Scientist: The target is ribosome maturation factor RimP from Erysipelotrichaceae, possibly just one domain of it.

Its sequence: MENIDKLTKLFQPVFDECHVRLYEIVWLGNEKTLQVAIDNDAHAIDLDICAEVSEKLGVVLDKYDPIKEEYSLEVCSPGAEREIKDYAEFEQLVDEYIYVELKEPFKNMVEITGYVRSASVDAIELEYRDKAVKRTATIEKNNIRFARLAIKL

Our starting 92-residue minibinder: NYLKDKKRKFNRIPFLDQLIYDILKEVQKNIKDKEKVKELFEEHLEKIIKYFDKEGIKELLKRLSKVIERIRDPEFREYMIEFERLVEKLLQ

Where is the site?

Colleague: It spans the target's Tyr71–Cys76 strand, the helical surface from Leu47 to Asp62, and the tail ending at Leu153. All structures and outcomes here are model predictions, untested by experiment.

Scientist: Do K7G, N11L, P14K and F15W improve predicted recognition? Binder Lys7 and Pro14 lack steady contacts, Asn11 pairs with the target strand, and Phe15 rests on target Leu47, Cys50, Cys76 and Ser77.

Colleague: Yes, predicted recognition improves greatly, making this the reference. The pose shifts. Gly7, Leu11 and Lys14 form backbone hydrogen bonds with target Tyr71, Leu73 and Glu74, respectively. Trp15 covers target Leu47, Cys50 and Ala51 and hydrogen-bonds to Val75's backbone. Extended pairing and a larger ring plausibly help, though no mutation is isolated.

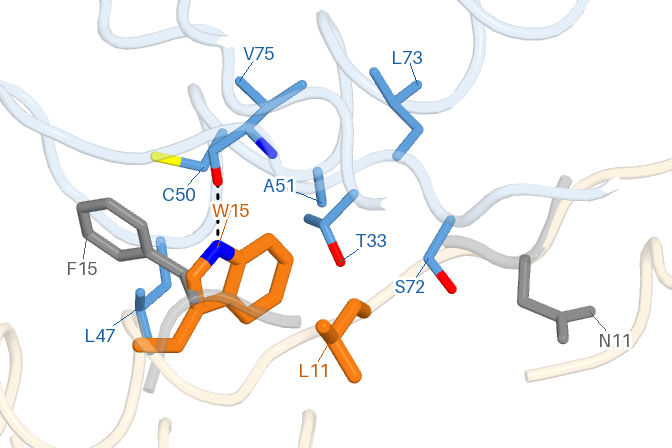
F15W and N11L near target Leu47, Cys50 and Leu73, with old side chains gray, new ones orange and target residues blue. These views use one predicted model apiece and draw its polar contacts as dashes; a bond that most other predictions lack is treated as absent in the text.

Scientist: What happens with F10V, Q18V and E59L? Phe10 contacts target Ser54 and Leu73, Gln18 hydrogen-bonds to target Ile45 and Ser77, and Glu59 has no steady partner.

Colleague: Predicted binding gets much weaker, with no reliable placement. Valine may be too small to replace the ring, and its side chain cannot hydrogen-bond like glutamine's.

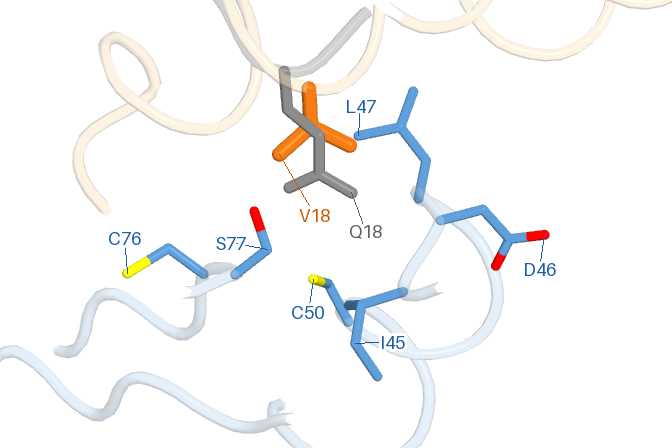
Q18V beside target Ile45 and Ser77.

Scientist: Is the effect of K6P, K14P and Y51F on predicted affinity positive, negative or null? Lys6 grazes target Asp62, Lys14 bonds to target Glu74, and Tyr51 to target Asp48.

Colleague: Negative, in the prediction. Pro14 lacks a backbone NH and Phe51 a hydroxyl, which probably explains why both hydrogen bonds disappear. Pairing with target Leu73 also goes.

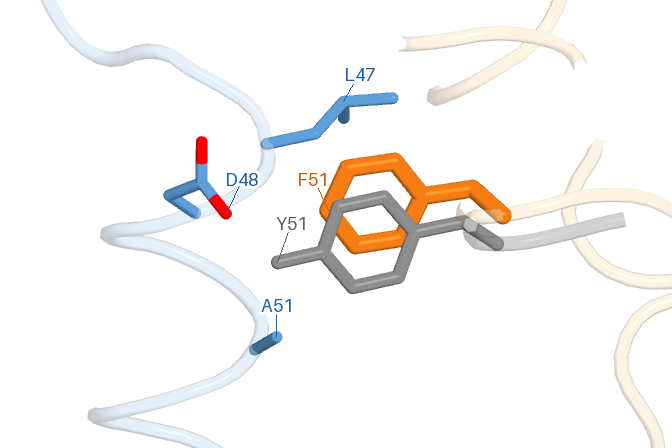
Y51F beside target Leu47, Asp48 and Ala51.

Scientist: Quick question: are K4R, Q18W and I71F predicted to make it bind better? Lys4 and Ile71 only brush target Glu70 and Leu153, while Gln18 has its hydrogen bonds.

Colleague: No, it's predicted to bind worse. Trp18 lies against target Cys76, Ser77 and Gly79 without those bonds. Its bulk may drive the accompanying shift, which breaks pairing with target Leu73.

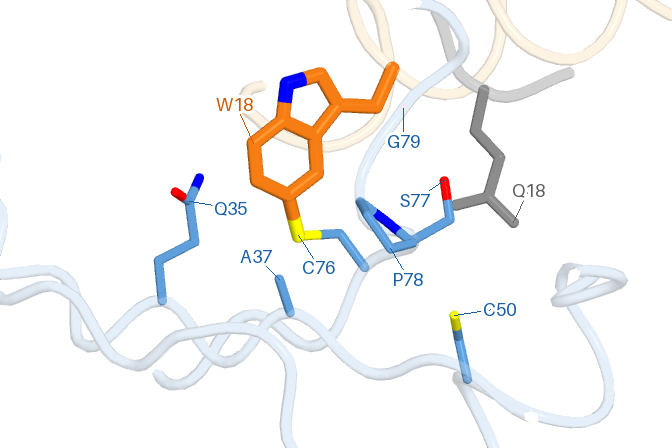
Q18W near target Cys76, Ser77 and Gly79.

Scientist: Is predicted binding weaker or stronger with F10V, R12E and F76W? Phe10 sits on target Ser54 and Leu73; Arg12 and Phe76 skim target Glu74 and Lys152.

Colleague: Much weaker, the model predicts, with no convincing complex. F10V recurs, casting suspicion on the lost ring, though Glu12 could also repel target Glu74.

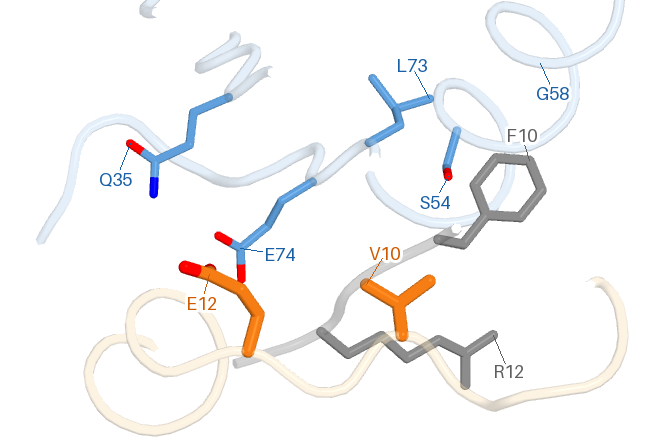
F10V and R12E, overlaid on the earlier pose, near target Leu73 and Glu74.

Scientist: Do I13D, K25R and R85K improve modelled recognition? Ile13's backbone bonds to target Glu74, Lys25 bonds to target Ala80's backbone, and Arg85 has no steady contact.

Colleague: Yes, predicted recognition improves, and this becomes the reference. Arg25 forms a salt bridge with target Glu96. Asp13 keeps the backbone bond but puts negative charge near Glu74, so the bridge seems the likelier benefit.

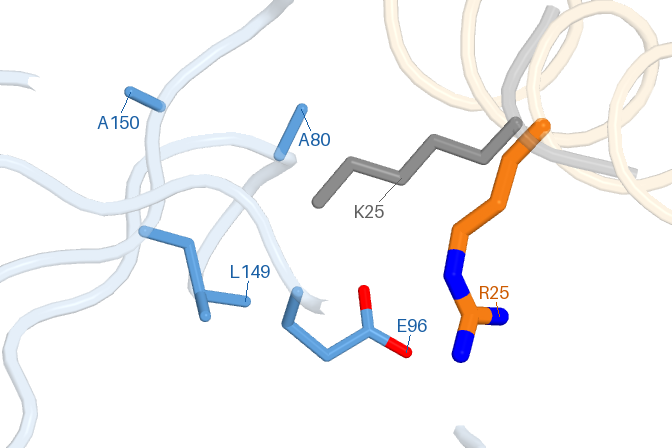
K25R near target Ala80 and Glu96.

Scientist: What happens with R8G, Q18V and L61I? Arg8 lies along target Gly58, Leu61 and Tyr71 and bridges to Asp62. Gln18 bonds to target Ile45 and Ser77; the binder's own Leu61 has no steady contact.

Colleague: Predicted binding weakens and the pose moves. Gly8 loses those contacts, Val18 packs without hydrogen bonds, and Lys9 unpairs from target Leu73. Losing position 8's long, positive side chain may loosen the strand.

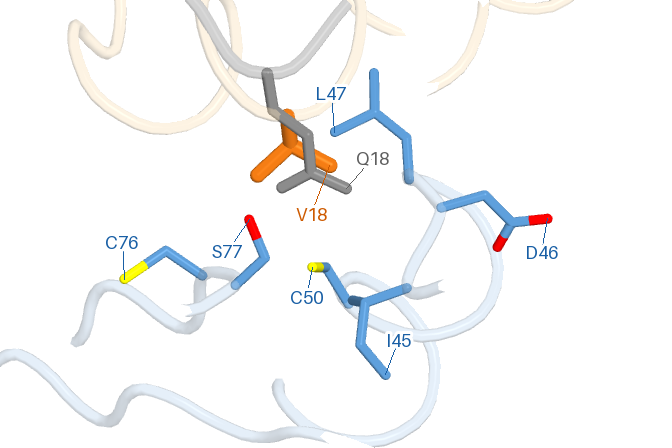
Q18V among target Leu47, Cys50 and Ser77.

Scientist: Positive, negative or null for K4E, R8E and Q28I? Lys4 has no steady partner, Arg8 bridges to target Asp62, and Gln28 grazes target Lys152.

Colleague: The predicted effect is negative. Glu8 holds no steady contact, and Lys9 again unpairs from target Leu73. Glutamate probably suits Asp62's neighborhood poorly.

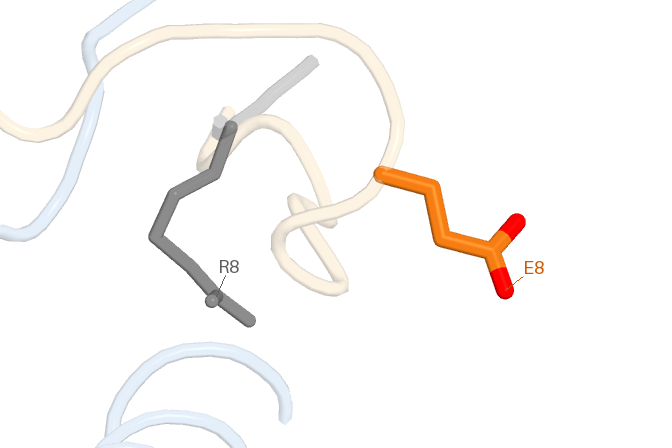
R8E, with the old binder overlaid on the new pose and no target residue close enough to draw.

Scientist: Is the mutant with R8K, F10L, Q18E and K47Y predicted to bind better? Arg8 and Lys47 bridge to target Asp62 and Asp48, Phe10 covers target Ser54, Gly58 and Leu73, and Gln18 bonds to target Ile45 and Ser77.

Colleague: No, it's predicted to bind far worse, without a dependable pose. Leucine may not replace the flat ring, glutamate cannot donate hydrogen bonds to backbone carbonyls, and tyrosine cannot form a salt bridge. Any could contribute.

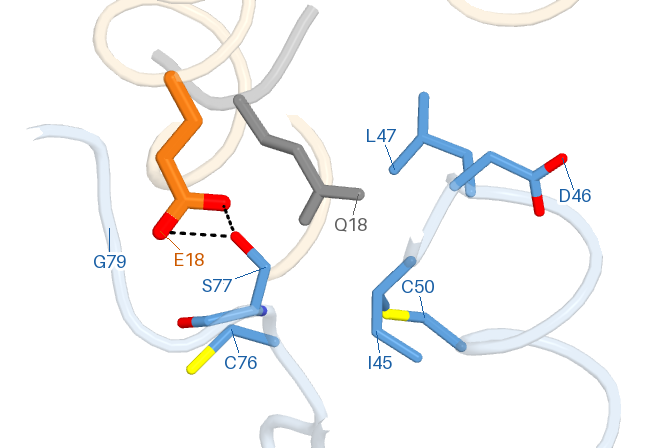
Q18E near target Ile45, Asp46 and Ser77.

Scientist: Is computed binding weaker or stronger with R8K and Q28N? Arg8 also hydrogen-bonds to target Gly58's backbone, and Gln28 just reaches target Lys152.

Colleague: Stronger, by prediction, so this is now the reference. Lys8 drops that bond but keeps the packing and the bridge to target Asp62. Asn28 brushes target Tyr115 and Lys152. These contacts don't explain the gain.

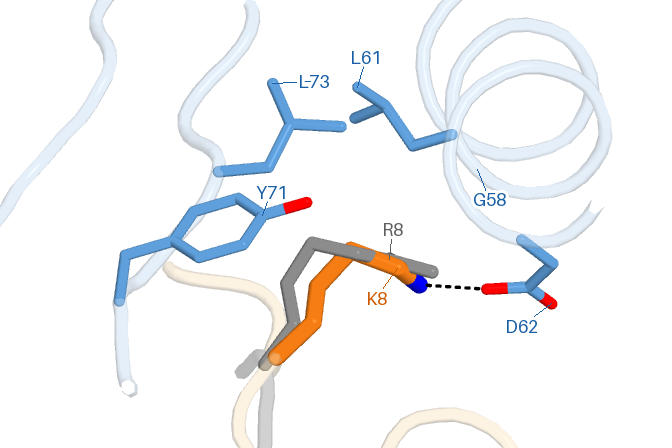
R8K beside target Leu61, Asp62 and Tyr71.

Scientist: Do D5Q, K8R, R12H and R70P improve computed recognition? Asp5 sits near target Asp65, Lys8 bridges to target Asp62, Arg12 skims target Glu74, and Arg70 rests on target Leu153.

Colleague: No, predicted recognition worsens sharply, although Gln5 removes a like-charge pairing and Arg8 keeps the bridge. Pro70 hardly reaches target Leu153 and may distort its own helix. Phe10 and Lys14 also lose some packing.

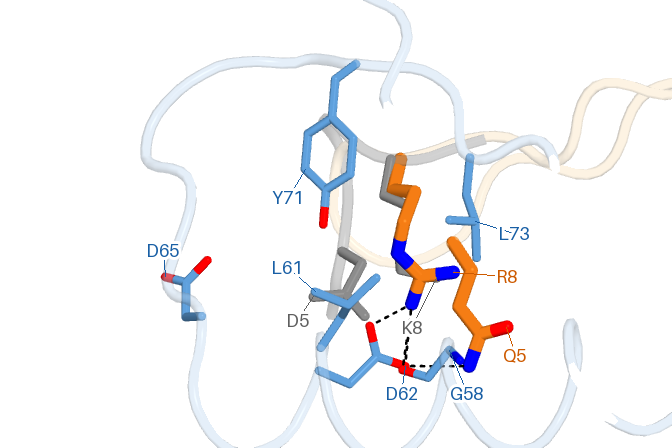
K8R and D5Q near target Asp62 and Asp65.

Scientist: What happens with K29H, K47N, F52I and R70L? Lys29 and Lys47 bridge to target Glu96 and Asp48, Phe52 grazes target Leu47, and Arg70 contacts target Leu153.

Colleague: Predicted binding gets much weaker, and no trustworthy pose emerges. Replacing both lysines with shorter, largely neutral residues probably sacrifices their attraction to the target's acids.

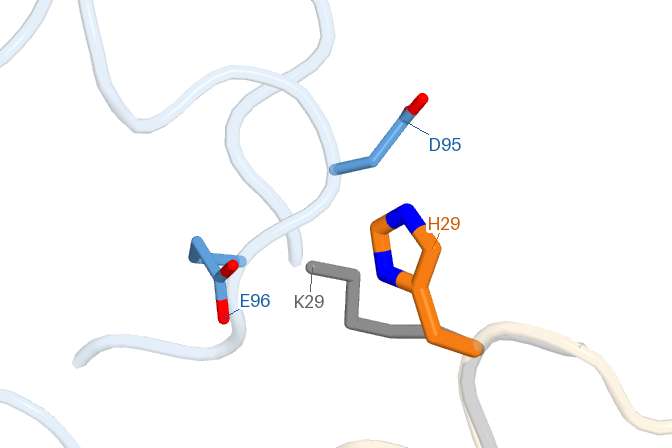
K29H, overlaid on the earlier pose, near target Asp95 and Glu96.

Scientist: Positive, negative or null for K9R, R25E and R70K? Lys9 pairs with target Tyr71 and Leu73, Arg25 bridges to target Glu96, and Arg70 meets target Leu153.

Colleague: Strongly negative, as modelled. Arg9 keeps only the Leu73 pairing, while Lys70 still packs. Glu25 faces target Glu96, so attraction turning into repulsion is a likely cause.

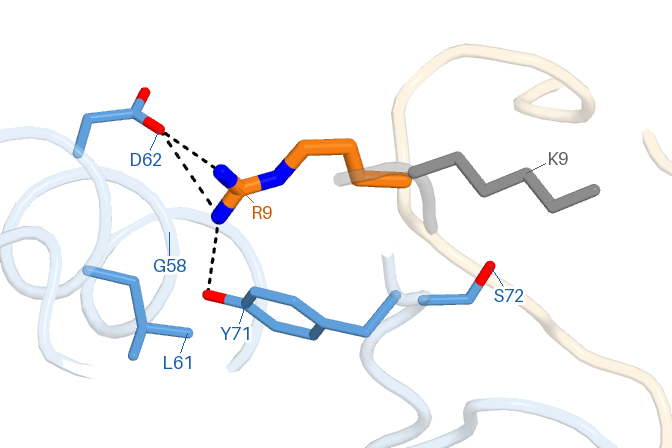
K9R near target Tyr71 and Ser72.

Scientist: Are K8R and R72E predicted to make it bind better? Lys8 has its packing and bridge to target Asp62, and Arg72 pairs backbones with target Leu153.

Colleague: No, it's predicted to bind worse. Both positions keep their contacts, leaving the drop unexplained, though it fits a preference for lysine at 8.

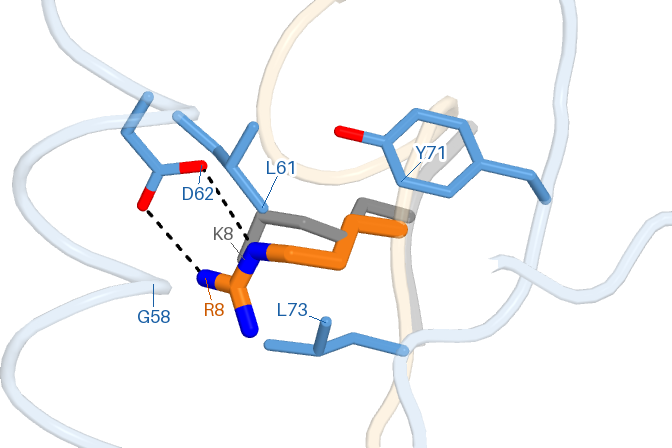
K8R beside target Leu61, Asp62 and Tyr71.

Scientist: Is modelled binding weaker or stronger with R70E and R72G? Both arginines contact target Leu153, one by packing and one through its backbone.

Colleague: Neither; predicted binding is about the same, so the reference stands. Glu70 only grazes target Leu153, while Gly72 keeps the backbone bond. Neither arginine side chain seems essential.

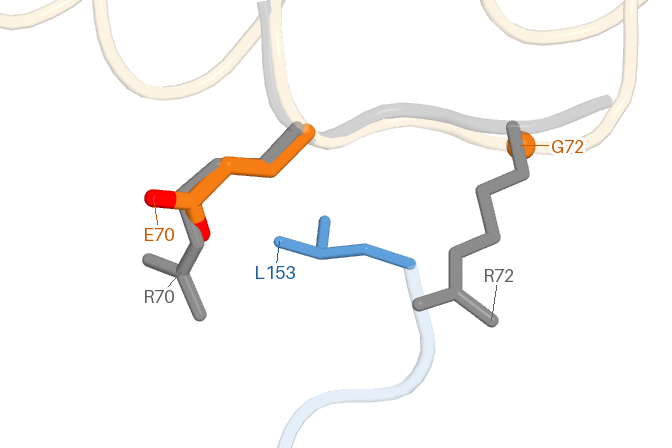
R72G and R70E beside target Leu153.

Scientist: Are L11A, K14L and R25I expected to improve recognition? Leu11 contacts target Ser72, Leu73 and Glu74; Lys14 contacts target Gln35, Glu74 and Cys76; Arg25 bridges to target Glu96.

Colleague: No, predicted recognition falls steeply and the binder shifts. Ala11 loses steady contact, Leu14 keeps only target Cys76, and Ile25 settles on target Ala80. Lys8's bridge also breaks. Lost strand packing and lost charges probably both matter.

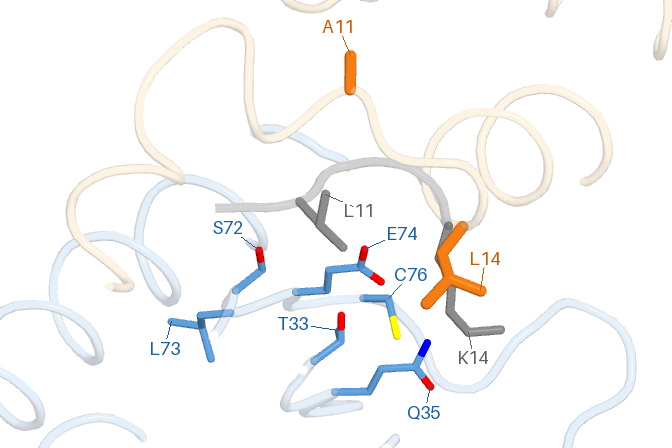
K14L and L11A near target Ser72, Glu74 and Cys76.

Scientist: What happens with R12K and Y21R? Arg12 skims target Glu74, and Tyr21 lies on target Ala80 and Ile151.

Colleague: Predicted binding gets much weaker. Arg21 keeps those contacts and adds hydrogen bonds to target Ser77 and Gly79, but Gln18 loses its bond to Ser77's backbone. This nonpolar patch may prefer a ring to a charge, though R12K isn't excluded.

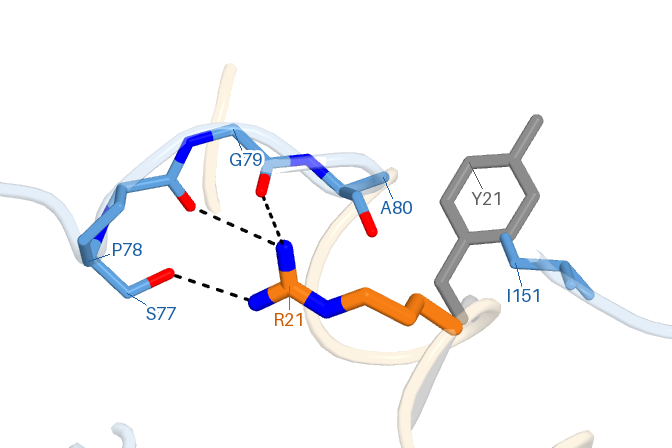
Y21R near target Ser77, Ala80 and Ile151.

Scientist: Which design is best overall?

Colleague: The reference carrying K7G, R8K, N11L, I13D, P14K, F15W, K25R, Q28N and R85K, predicted to bind far better than the start, with a confidently modelled interface.

Its sequence: NYLKDKGKKFLRDKWLDQLIYDILREVNKNIKDKEKVKELFEEHLEKIIKYFDKEGIKELLKRLSKVIERIRDPEFREYMIEFEKLVEKLLQ

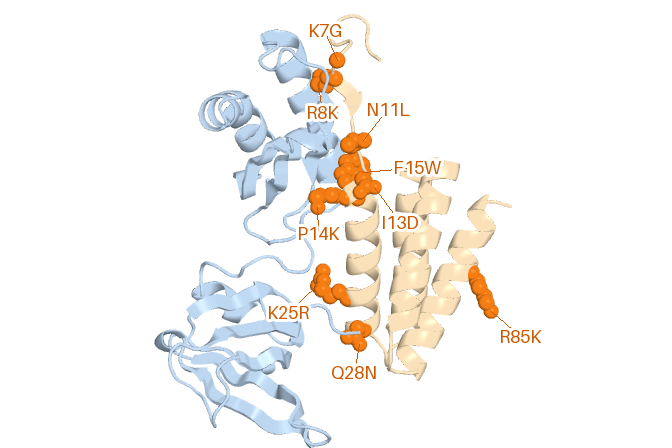
The final complex, with target pale blue, binder pale orange and changed side chains as orange spheres.

Scientist: So what does this target want?

Colleague: The predictions favor backbone pairing from binder positions 7 to 14 along target Tyr71–Glu74, supported by Leu11 and Lys14. They favor aromatic rings: Phe10 over target Gly58 and Leu73, Trp15 and Tyr51 over target Leu47 and Ala51, and Tyr21 over target Ala80 and Ile151. Gln18 supplies hydrogen bonds to target Ile45 and Ser77. Positive side chains should meet the target's acids: Lys8 at Asp62, Arg25 and Lys29 at Glu96, and Lys47 and Lys50 at Asp48.

Positions 70 and 72 look more tolerant. Avoid shrinking Phe10, replacing Gln18, putting proline at 14 or 70, and removing or reversing those positive charges. Since the mutations come in groups, each individual preference remains an inference.